Client: One residue stands out at this site: a tryptophan on a helix of the target, with a lysine right beside it. Before I number anything, here are the sequences. The target is a tyrosine specific protein phosphatases domain-containing protein from bacteria, possibly one domain of it.
Target: MNGDKDLSLRWLIPEKIAASHLPSEEDLKEWKRLGINSIVNLLDGWHGKTVAKWERFYGFKVLHVEIEDMSVPTFDELLYIVRWIKSEIEAKRKIIVHCYAGIGRTGTILTAYLLLNGKSLNQALNMAKKIGSLPQSFSQLKMLESLEKMIIEGKVEL
The binder I start from is a nanobody, and both chains are numbered by simple counting from the first residue shown.
Starting binder: QVQLVESGGGLVQPGGSLRLSCAASGSISRFQLVGWYRQAPGEQRESVASMAGGTVTLYADSVKGRFTISRDNAKNTVALQMNSLKPEDTAVYYCHAIIVSRGQVYNYWGQGTQVTVSS

Here is the predicted structure of the unmutated complex.
């Protein structure tokens, strides 16, 4: 990307939603220049709380939902995150989703977003793979399989 | 490879002060996220203080108003000023840093420094 320096942003859907690793100060400044207003921060623990406070200090609107590494949110948290993302996009805001590495937890949320917007699990996983943000654990994949089943059965929708 | 080395621990009487320092070895130039943790015998490691980007801090309720985290960018160090020390502050204190370099996230822990608050 930027001269082989791994910039944090990997766009799942251009101008709408991107994945990132833990931002640096330079990342936050660049996100502001790009007109990005909204962050989903998935970091757990105390460093996660500190980073969320830091992101808000820079003027971002932050949804902070703590998910342990290699783990999953509850289904209620997952749906809340995806509905929040949908609401931000409908308001014409660009969203970044991140954890520490921007891979497993981030990929789980992004895949869930795609499922709830009409993609099959295979399609959603392929899109997540292309940006390098694929779910990493059995529990993450299992949750997404369960979500797809619930969507097909008409038990959940946005 | 980065190593974190804590210093400044020791024995102090209740009400006393200590200043812990955490120095990075190697080629580190900046910390994106730093923190101090502590662990008393038989207990789990707990968060004490953290700092993001040199501007935003968070403190455990048990140390708020008594401890101050800071960084010295010229020396590439992070400090924890501990005032009004109490026996319950007795623990091994660990420095933790998260560094983003070339798009990768690295976690580093120090070896720890003993702080003992006792008469």
């Amino acid at each position: 990307m930027n001269g082989d320096k791994d910039l944090s942003l990997r766009w799942l859907i251009p101008e709408k939603i991107a994945a990132s690793h833990l931002p640096s100060e330079e990342d936050l400044k660049e996100w502001k220049r790009l007109g990005i207003n909204s962050i989903v921060n998935l970091l757990d623990g105390w460093h996660g709380k500190t980073v969320a406070k830091w992101e808000r200090f820079y003027g971002f609107k932050v949804l902070h939902v703590e998910i342990e590494d290699m783990s999953v949110p509850t289904f209620d948290e997952l749906l809340y995150i995806v509905r929040w993302i949908k609401s931000e996009i409908e308001a014409k805001r660009k969203i970044i989703v991140h954890c520490y590495a921007g891979i497993g937890r981030t990929g789980t949320i992004l895949t869930a977003y795609l499922l709830l917007n009409g993609k099959s699990l295979n399609q959603a996983l392929n899109m997540a793979k292309k940006i390098g943000s694929l779910p990493q654990s059995f529990s993450q994949l299992k949750m997404l399989e369960s979500l797809e089943k619930m969507i097909i059965e008409g038990k959940v929708e946005l | 490879q980065v190593q974190l080395v804590e210093s400044g621990g020791g024995l102090v009487q209740p009400g006393g002060s200590l200043r812990l320092s955490c120095a990075a070895s190697g080629s580190i130039s900046r910390f994106q996220l730093v923190g101090w943790y502590r662990q008393a015998p038989g207990e789990q490691r707990e968060s004490v203080a953290s700092m993001a980007g040199g501007t935003v801090t968070l403190y455990a309720d048990s140390v708020k108003g008594r401890f101050t985290i800071s960084r010295d960018n010229a020396k590439n160090t992070v400090a924890l000023q501990m005032n009004s020390l109490k026996p319950e502050d007795t623990a091994v204190y660990y420095c933790h840093a998260i560094i983003v370099s070339r798009g990768q996230v690295y976690n580093y822990w120090g070896q720890g420094t003993q702080v003992t608050v006792s008469s």
The tryptophan is the target's Trp54. What meets it, and how are edits judged?

Consultant: In the starting pose, the binder's Ala52 and Val56, both in CDR2, rest against Trp54. Nearby, the binder's Leu58 covers the target's Trp46 and Lys49, while Ser50 hydrogen-bonds to the target's Thr50. CDR1 and CDR3 reach His47, and CDR3 goes on to the loops around Leu22 and Tyr100. All of this is computed, not measured: a structure prediction model supplies the poses, and each effect comes from comparing how it scores the interfaces. Real binding remains unknown.

Client: Start in CDR2, then, with G53S. It adds only a small hydroxymethyl group to the binder's glycine. What happens?

Consultant: G53S is predicted to be harmful, by a large margin, so the working design stays as it is. Gly53 only grazes the target's Glu25 and Trp54. With serine, the model settles on no reliable pose, so new contacts can't be read. Since the old ones were so slight, the likelier inference is that the position needs glycine itself, perhaps for its small size or flexible backbone.

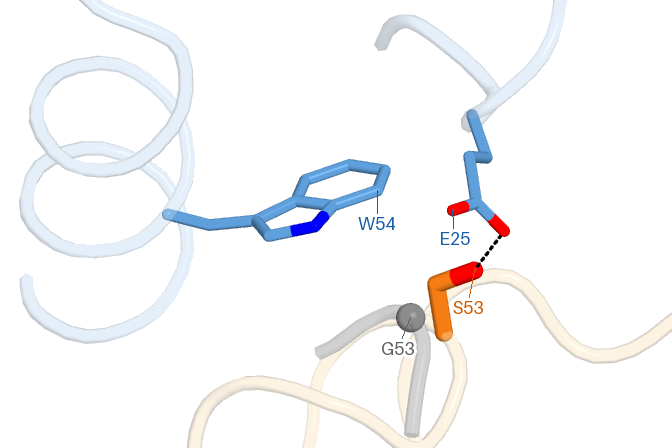
G53S in close-up, with the old side chain in gray, the new one in orange and the target's Glu25 and Trp54 in blue. The close-ups each come from a single predicted structure, whose polar contacts are dashed; only those that persist from model to model count as bonds in the text.

Client: What if the side chain there is more polar, as in G53N?

Consultant: A large predicted loss, and the edit is dropped. Asparagine could in principle form hydrogen bonds near Glu25, but the model again finds no dependable placement for the binder. The same inference fits: this spot seems to call for glycine, and polarity doesn't make up for the added side chain.

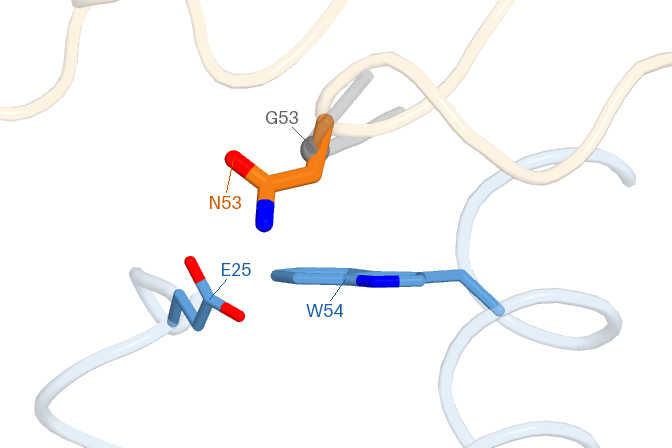
G53N in close-up, drawn with the target's Glu25 and Trp54.

Client: Further along CDR2, T57S keeps the hydroxyl and removes one methyl group. Does the binder notice?

Consultant: It is predicted to be damaging, and strongly so; Thr57 stays. Thr57 hydrogen-bonds to the target's Lys53 through its own backbone, which serine also has. The variant's pose is too uncertain to show whether that bond survives. The contacts don't explain such a large effect from one methyl group.

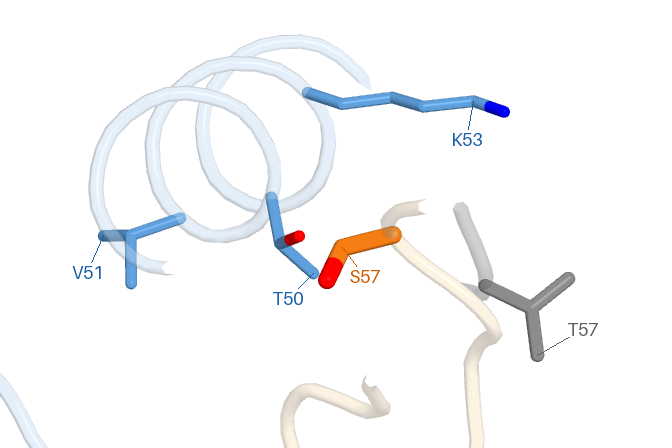
T57S laid onto the earlier design's pose, with the target's Thr50, Val51 and Lys53.

Client: Now CDR1. G35V puts a branched, nonpolar side chain where the binder had none. Is there a use for it?

Consultant: Yes, G35V is predicted to be helpful, a plain gain, and it is carried forward. Gly35 had no steady contact with the target; Val35 lightly meets the target's His47. Elsewhere, the binder's Gln32 gains a hydrogen bond to the backbone of Glu25, Val100 reaches Ser24 and Val105 reaches Leu22, though Leu33 loses Val51. The added nonpolar bulk may help fill space near His47, but the direct contact is modest.

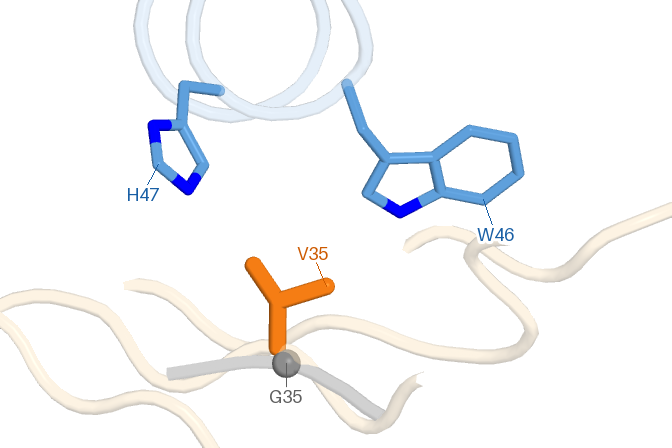
G35V in close-up, with the target's Trp46 and His47.

Client: With Val35 in the working design, take its neighbor Leu33. L33G strips the side chain away entirely. How does that fare?

Consultant: L33G is expected to reduce affinity greatly, so Leu33 is kept. In the working design, Leu33 lies against the target's His47 and Thr50. The glycine variant gives no trustworthy pose to compare. A reasonable inference is that glycine has no side chain with which to replace leucine's nonpolar contact.

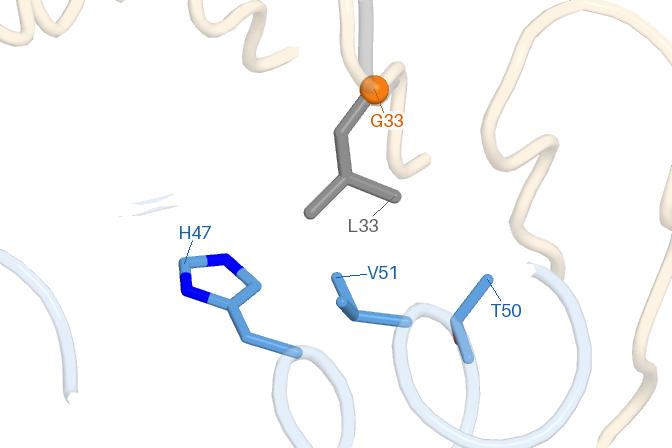
L33G laid onto the earlier design's pose, with the target's His47, Thr50 and Val51.

Client: Over to CDR3. H96L trades a ring that can hydrogen-bond for a nonpolar chain. Better or worse?

Consultant: Neither, really: H96L is predicted to be harmless, with about the same result, and the working design keeps His96. That is surprising, because His96 hydrogen-bonds to the target's His47, while Leu96 only brushes it. The binder's Ile98 and Val105 also lose their contact with Leu22. On these contacts alone one would expect a loss, so they don't account for the tie.

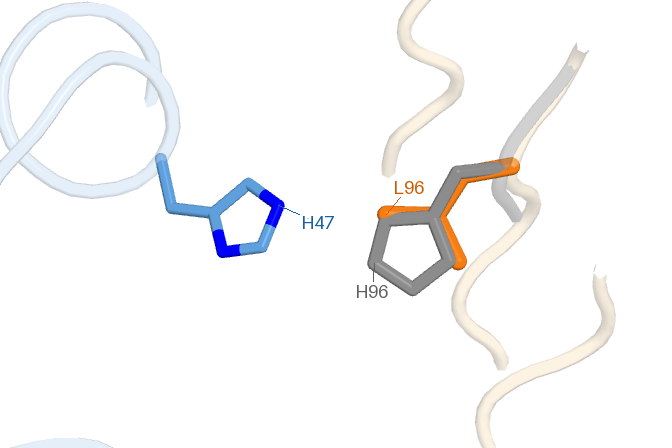
H96L in close-up, with the target's His47.

Client: Back at the end of CDR2, Y59I replaces an aromatic ring with a smaller aliphatic chain. Is the ring needed?

Consultant: The model favors keeping it: Y59I brings a predicted loss, plain rather than large. Both tyrosine and isoleucine make only passing contact with the target's Trp46, so the direct view says little. The differences lie elsewhere. Gln32 loses its hydrogen bond to the backbone of Glu25, Ile98 loses Leu22 and Val105 loses His21. Tyr59 may therefore matter through its larger, aromatic side chain's support for the loops, but that is only an inference.

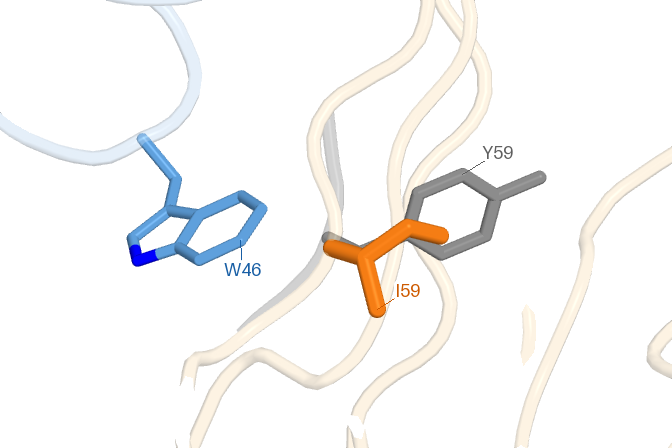
Y59I in close-up, with the target's Trp46.

Client: Ala52 faces that central Trp54. A52R offers a long, positively charged side chain. Could it reach further?

Consultant: It is predicted to be damaging, with a large drop, and Ala52 remains. Alanine sits snugly against Trp54. With arginine, the model can't commit to a pose, so any new reach is unreadable. The likely trouble is size: arginine needs far more room than alanine's single methyl group.

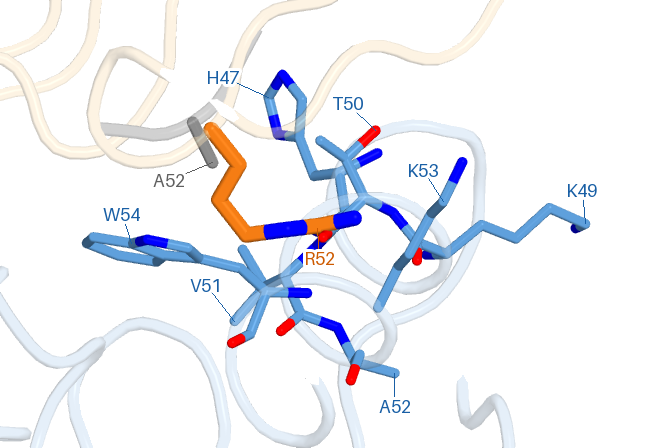
A52R laid onto the earlier design's pose, with the target's His47, Lys49, Thr50, Val51, Ala52, Lys53 and Trp54.

Client: Leu58 is near the site's other tryptophan, Trp46. L58W would place an aromatic ring there. Does it suit?

Consultant: L58W is expected to reduce affinity, again by a wide margin, and leucine stays. Leu58 covers the target's Trp46 and the side of Lys49. Tryptophan might seem a natural partner for both, yet no firm pose emerges. Its much larger ring system may simply not fit where leucine does.

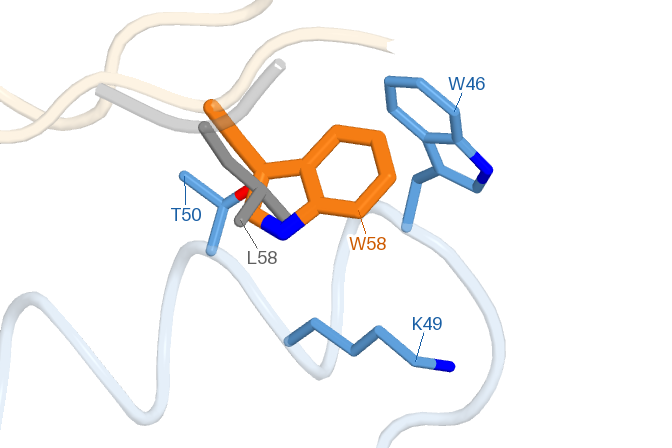
L58W in close-up, with the target's Trp46, Lys49 and Thr50.

Client: In CDR3, V100Y also goes from aliphatic to aromatic, and adds a hydroxyl. What does the model make of it?

Consultant: V100Y is predicted to be advantageous, a plain gain, and it joins G35V in the working design. Both valine and tyrosine lie against the target's Ser24, so the residue's own listed contact is unchanged. What appears is elsewhere: the binder's Leu33 regains Val51, and Tyr37 settles against His47. Tyrosine's larger side chain may steady the loop, though the contacts show this only indirectly.

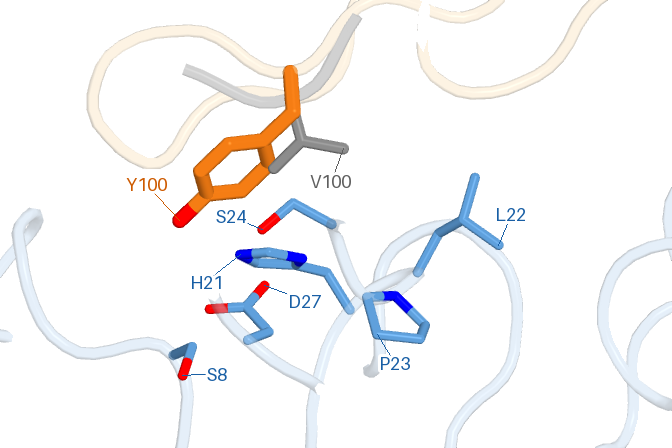
V100Y in close-up, with the target's Ser8, His21, Leu22, Pro23, Ser24 and Asp27.

Client: Return to Leu58 with Tyr100 in place. L58G removes the side chain rather than enlarging it. Does that relieve anything?

Consultant: No, it is a large predicted loss, and Leu58 is retained. In this working design, Leu58 touches the target's Trp46, Lys49, Thr50 and Lys53. The glycine variant has no pose firm enough to interpret, but glycine offers no side chain to cover those four. Set beside L58W, this suggests a pocket that wants a mid-sized nonpolar group.

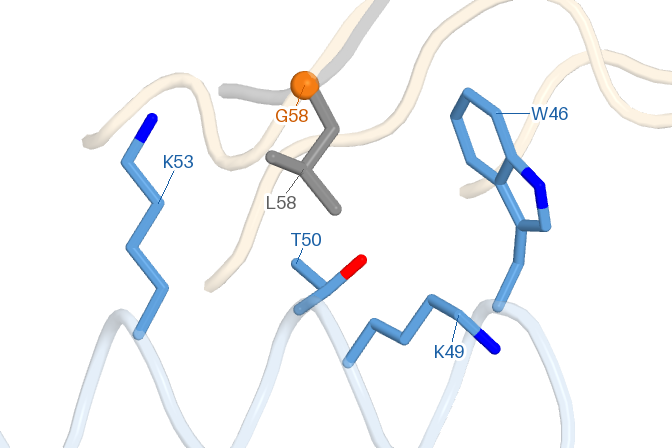
L58G laid onto the earlier design's pose, with the target's Trp46, Lys49, Thr50 and Lys53.

Client: Gly53 once more, this time with a long, flexible, nonpolar side chain: G53M. Could it make use of Trp54?

Consultant: It does make use of it, yet G53M is predicted to be harmful, and severely; glycine stays. Met53 makes fuller contact with the target's Glu25 and Trp54 than glycine does. Meanwhile Gln32 loses its hydrogen bond to the backbone of Glu25, Tyr37 loses His47 and Thr55 loses Phe57. The inference from serine and asparagine holds here too: a side chain at 53 appears to cost more than its contacts return.

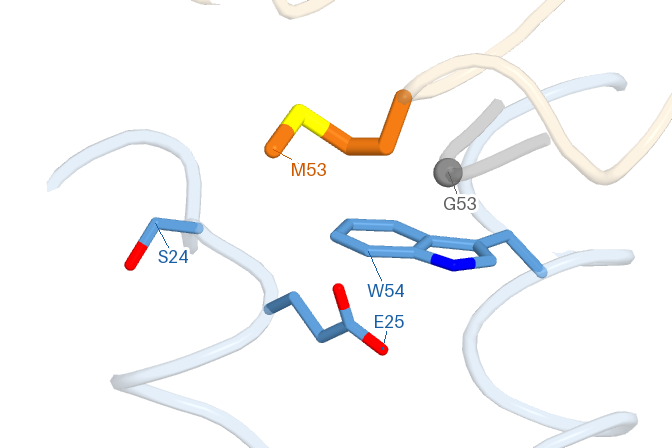
G53M in close-up, with the target's Ser24, Glu25 and Trp54.

Client: Q32E in CDR1 keeps the shape almost unchanged but brings a negative charge, and the target has Glu25 and Glu26 nearby. Does that matter?

Consultant: Less than one might fear. Q32E is predicted to be tolerated, with no clear change, so Gln32 is kept. Both side chains hydrogen-bond to the backbone of Glu25, and Glu32 also touches Ser24. Its charge does lie close to the like charge of Glu25, which should be unfavorable. That cost may be balanced by the kept bond and by a new one from the binder's Asn107 to the target's Tyr100.

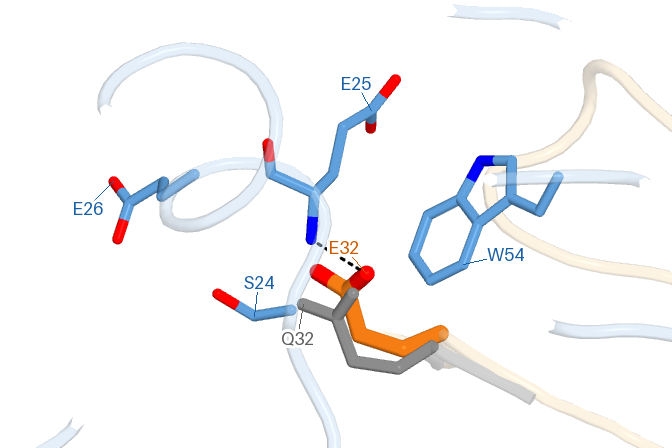
Q32E in close-up, with the target's Ser24, Glu25, Glu26 and Trp54.

Client: Ser50 opens CDR2. S50K exchanges a small hydroxyl for a long, positively charged chain. What follows?

Consultant: A large predicted loss, and Ser50 stays. Serine hydrogen-bonds to the target's Thr50 and also lies against Trp46. With lysine, the pose is no longer reliable, so the fate of that bond is unknown. Lysine's length and charge are probably ill suited to a place that serine fills compactly.

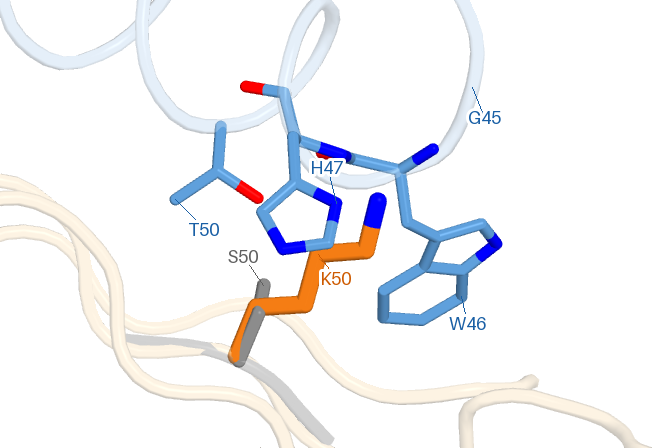
S50K laid onto the earlier design's pose, with the target's Gly45, Trp46, His47 and Thr50.

Client: And V56F, which enlarges a nonpolar residue beside Trp54 into an aromatic one?

Consultant: V56F is expected to reduce affinity, plainly but not drastically, so valine is kept. Val56 and Phe56 meet the same three target residues: Lys53, Trp54 and Phe57. Around them, contacts shift. Gln32 trades the backbone of Glu25 for that of Leu22, and the backbone of Gly54 gains a bond to Glu25, but Leu33 loses Val51 and Tyr37 loses His47. The bulkier ring may nudge the binder out of its better setting.

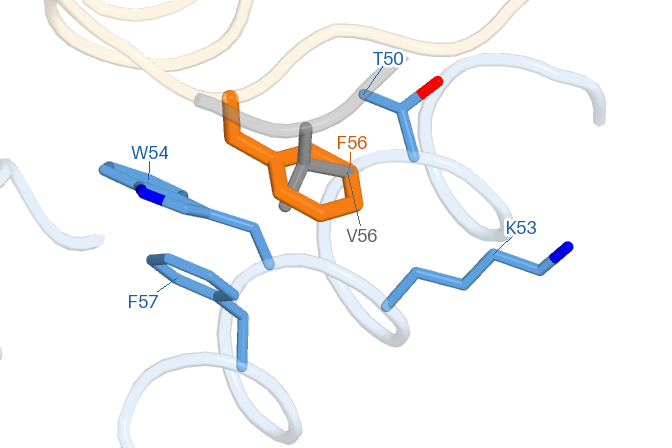
V56F in close-up, with the target's Thr50, Lys53, Trp54 and Phe57.

Client: Where does that leave the working design?

Consultant: The best design overall carries two edits, G35V and V100Y. It is predicted to be far better than the starting binder, with a confidently modelled interface.
Final binder: QVQLVESGGGLVQPGGSLRLSCAASGSISRFQLVVWYRQAPGEQRESVASMAGGTVTLYADSVKGRFTISRDNAKNTVALQMNSLKPEDTAVYYCHAIIYSRGQVYNYWGQGTQVTVSS

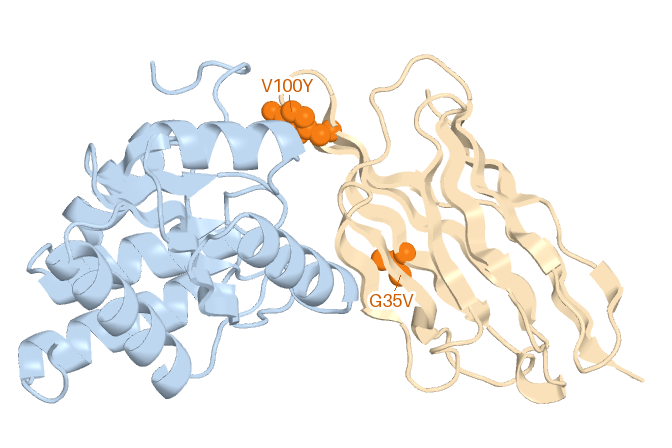
The whole final complex, with the target in pale blue, the binder in pale orange and the side chains that differ from the start as orange spheres.

Client: So what does this target want from a binder?

Consultant: The predictions favor a compact, closely fitted CDR2 over the helix that carries Trp46, Thr50 and Trp54. At 58 they favor leucine, since both tryptophan and glycine cost heavily. At 52 and 50 they favor small residues, alanine against Trp54 and serine bonding to Thr50, though only arginine and lysine were tried as replacements. Position 53 is best left as glycine: small, polar and long side chains all fail there. Thr57 is worth keeping, even though its sensitivity is unexplained, and Val56 and Tyr59 are preferred to the single alternative tried at each.

In CDR1, a nonpolar side chain at 33 appears important near His47 and Thr50, and valine at 35 is favored over glycine. In CDR3, tyrosine at 100 is favored over valine beside Ser24. Positions 32 and 96 look more forgiving, at least toward glutamate and leucine respectively. Ser47, Ile98 and Val105 also touch the target, but no edit tests them.

What to avoid, then, is long or charged side chains at 50 and 52, any side chain at 53, and the loss of leucine at 33 or 58. More contact is not enough by itself: G53M gains it at Trp54 and is still predicted to lose badly.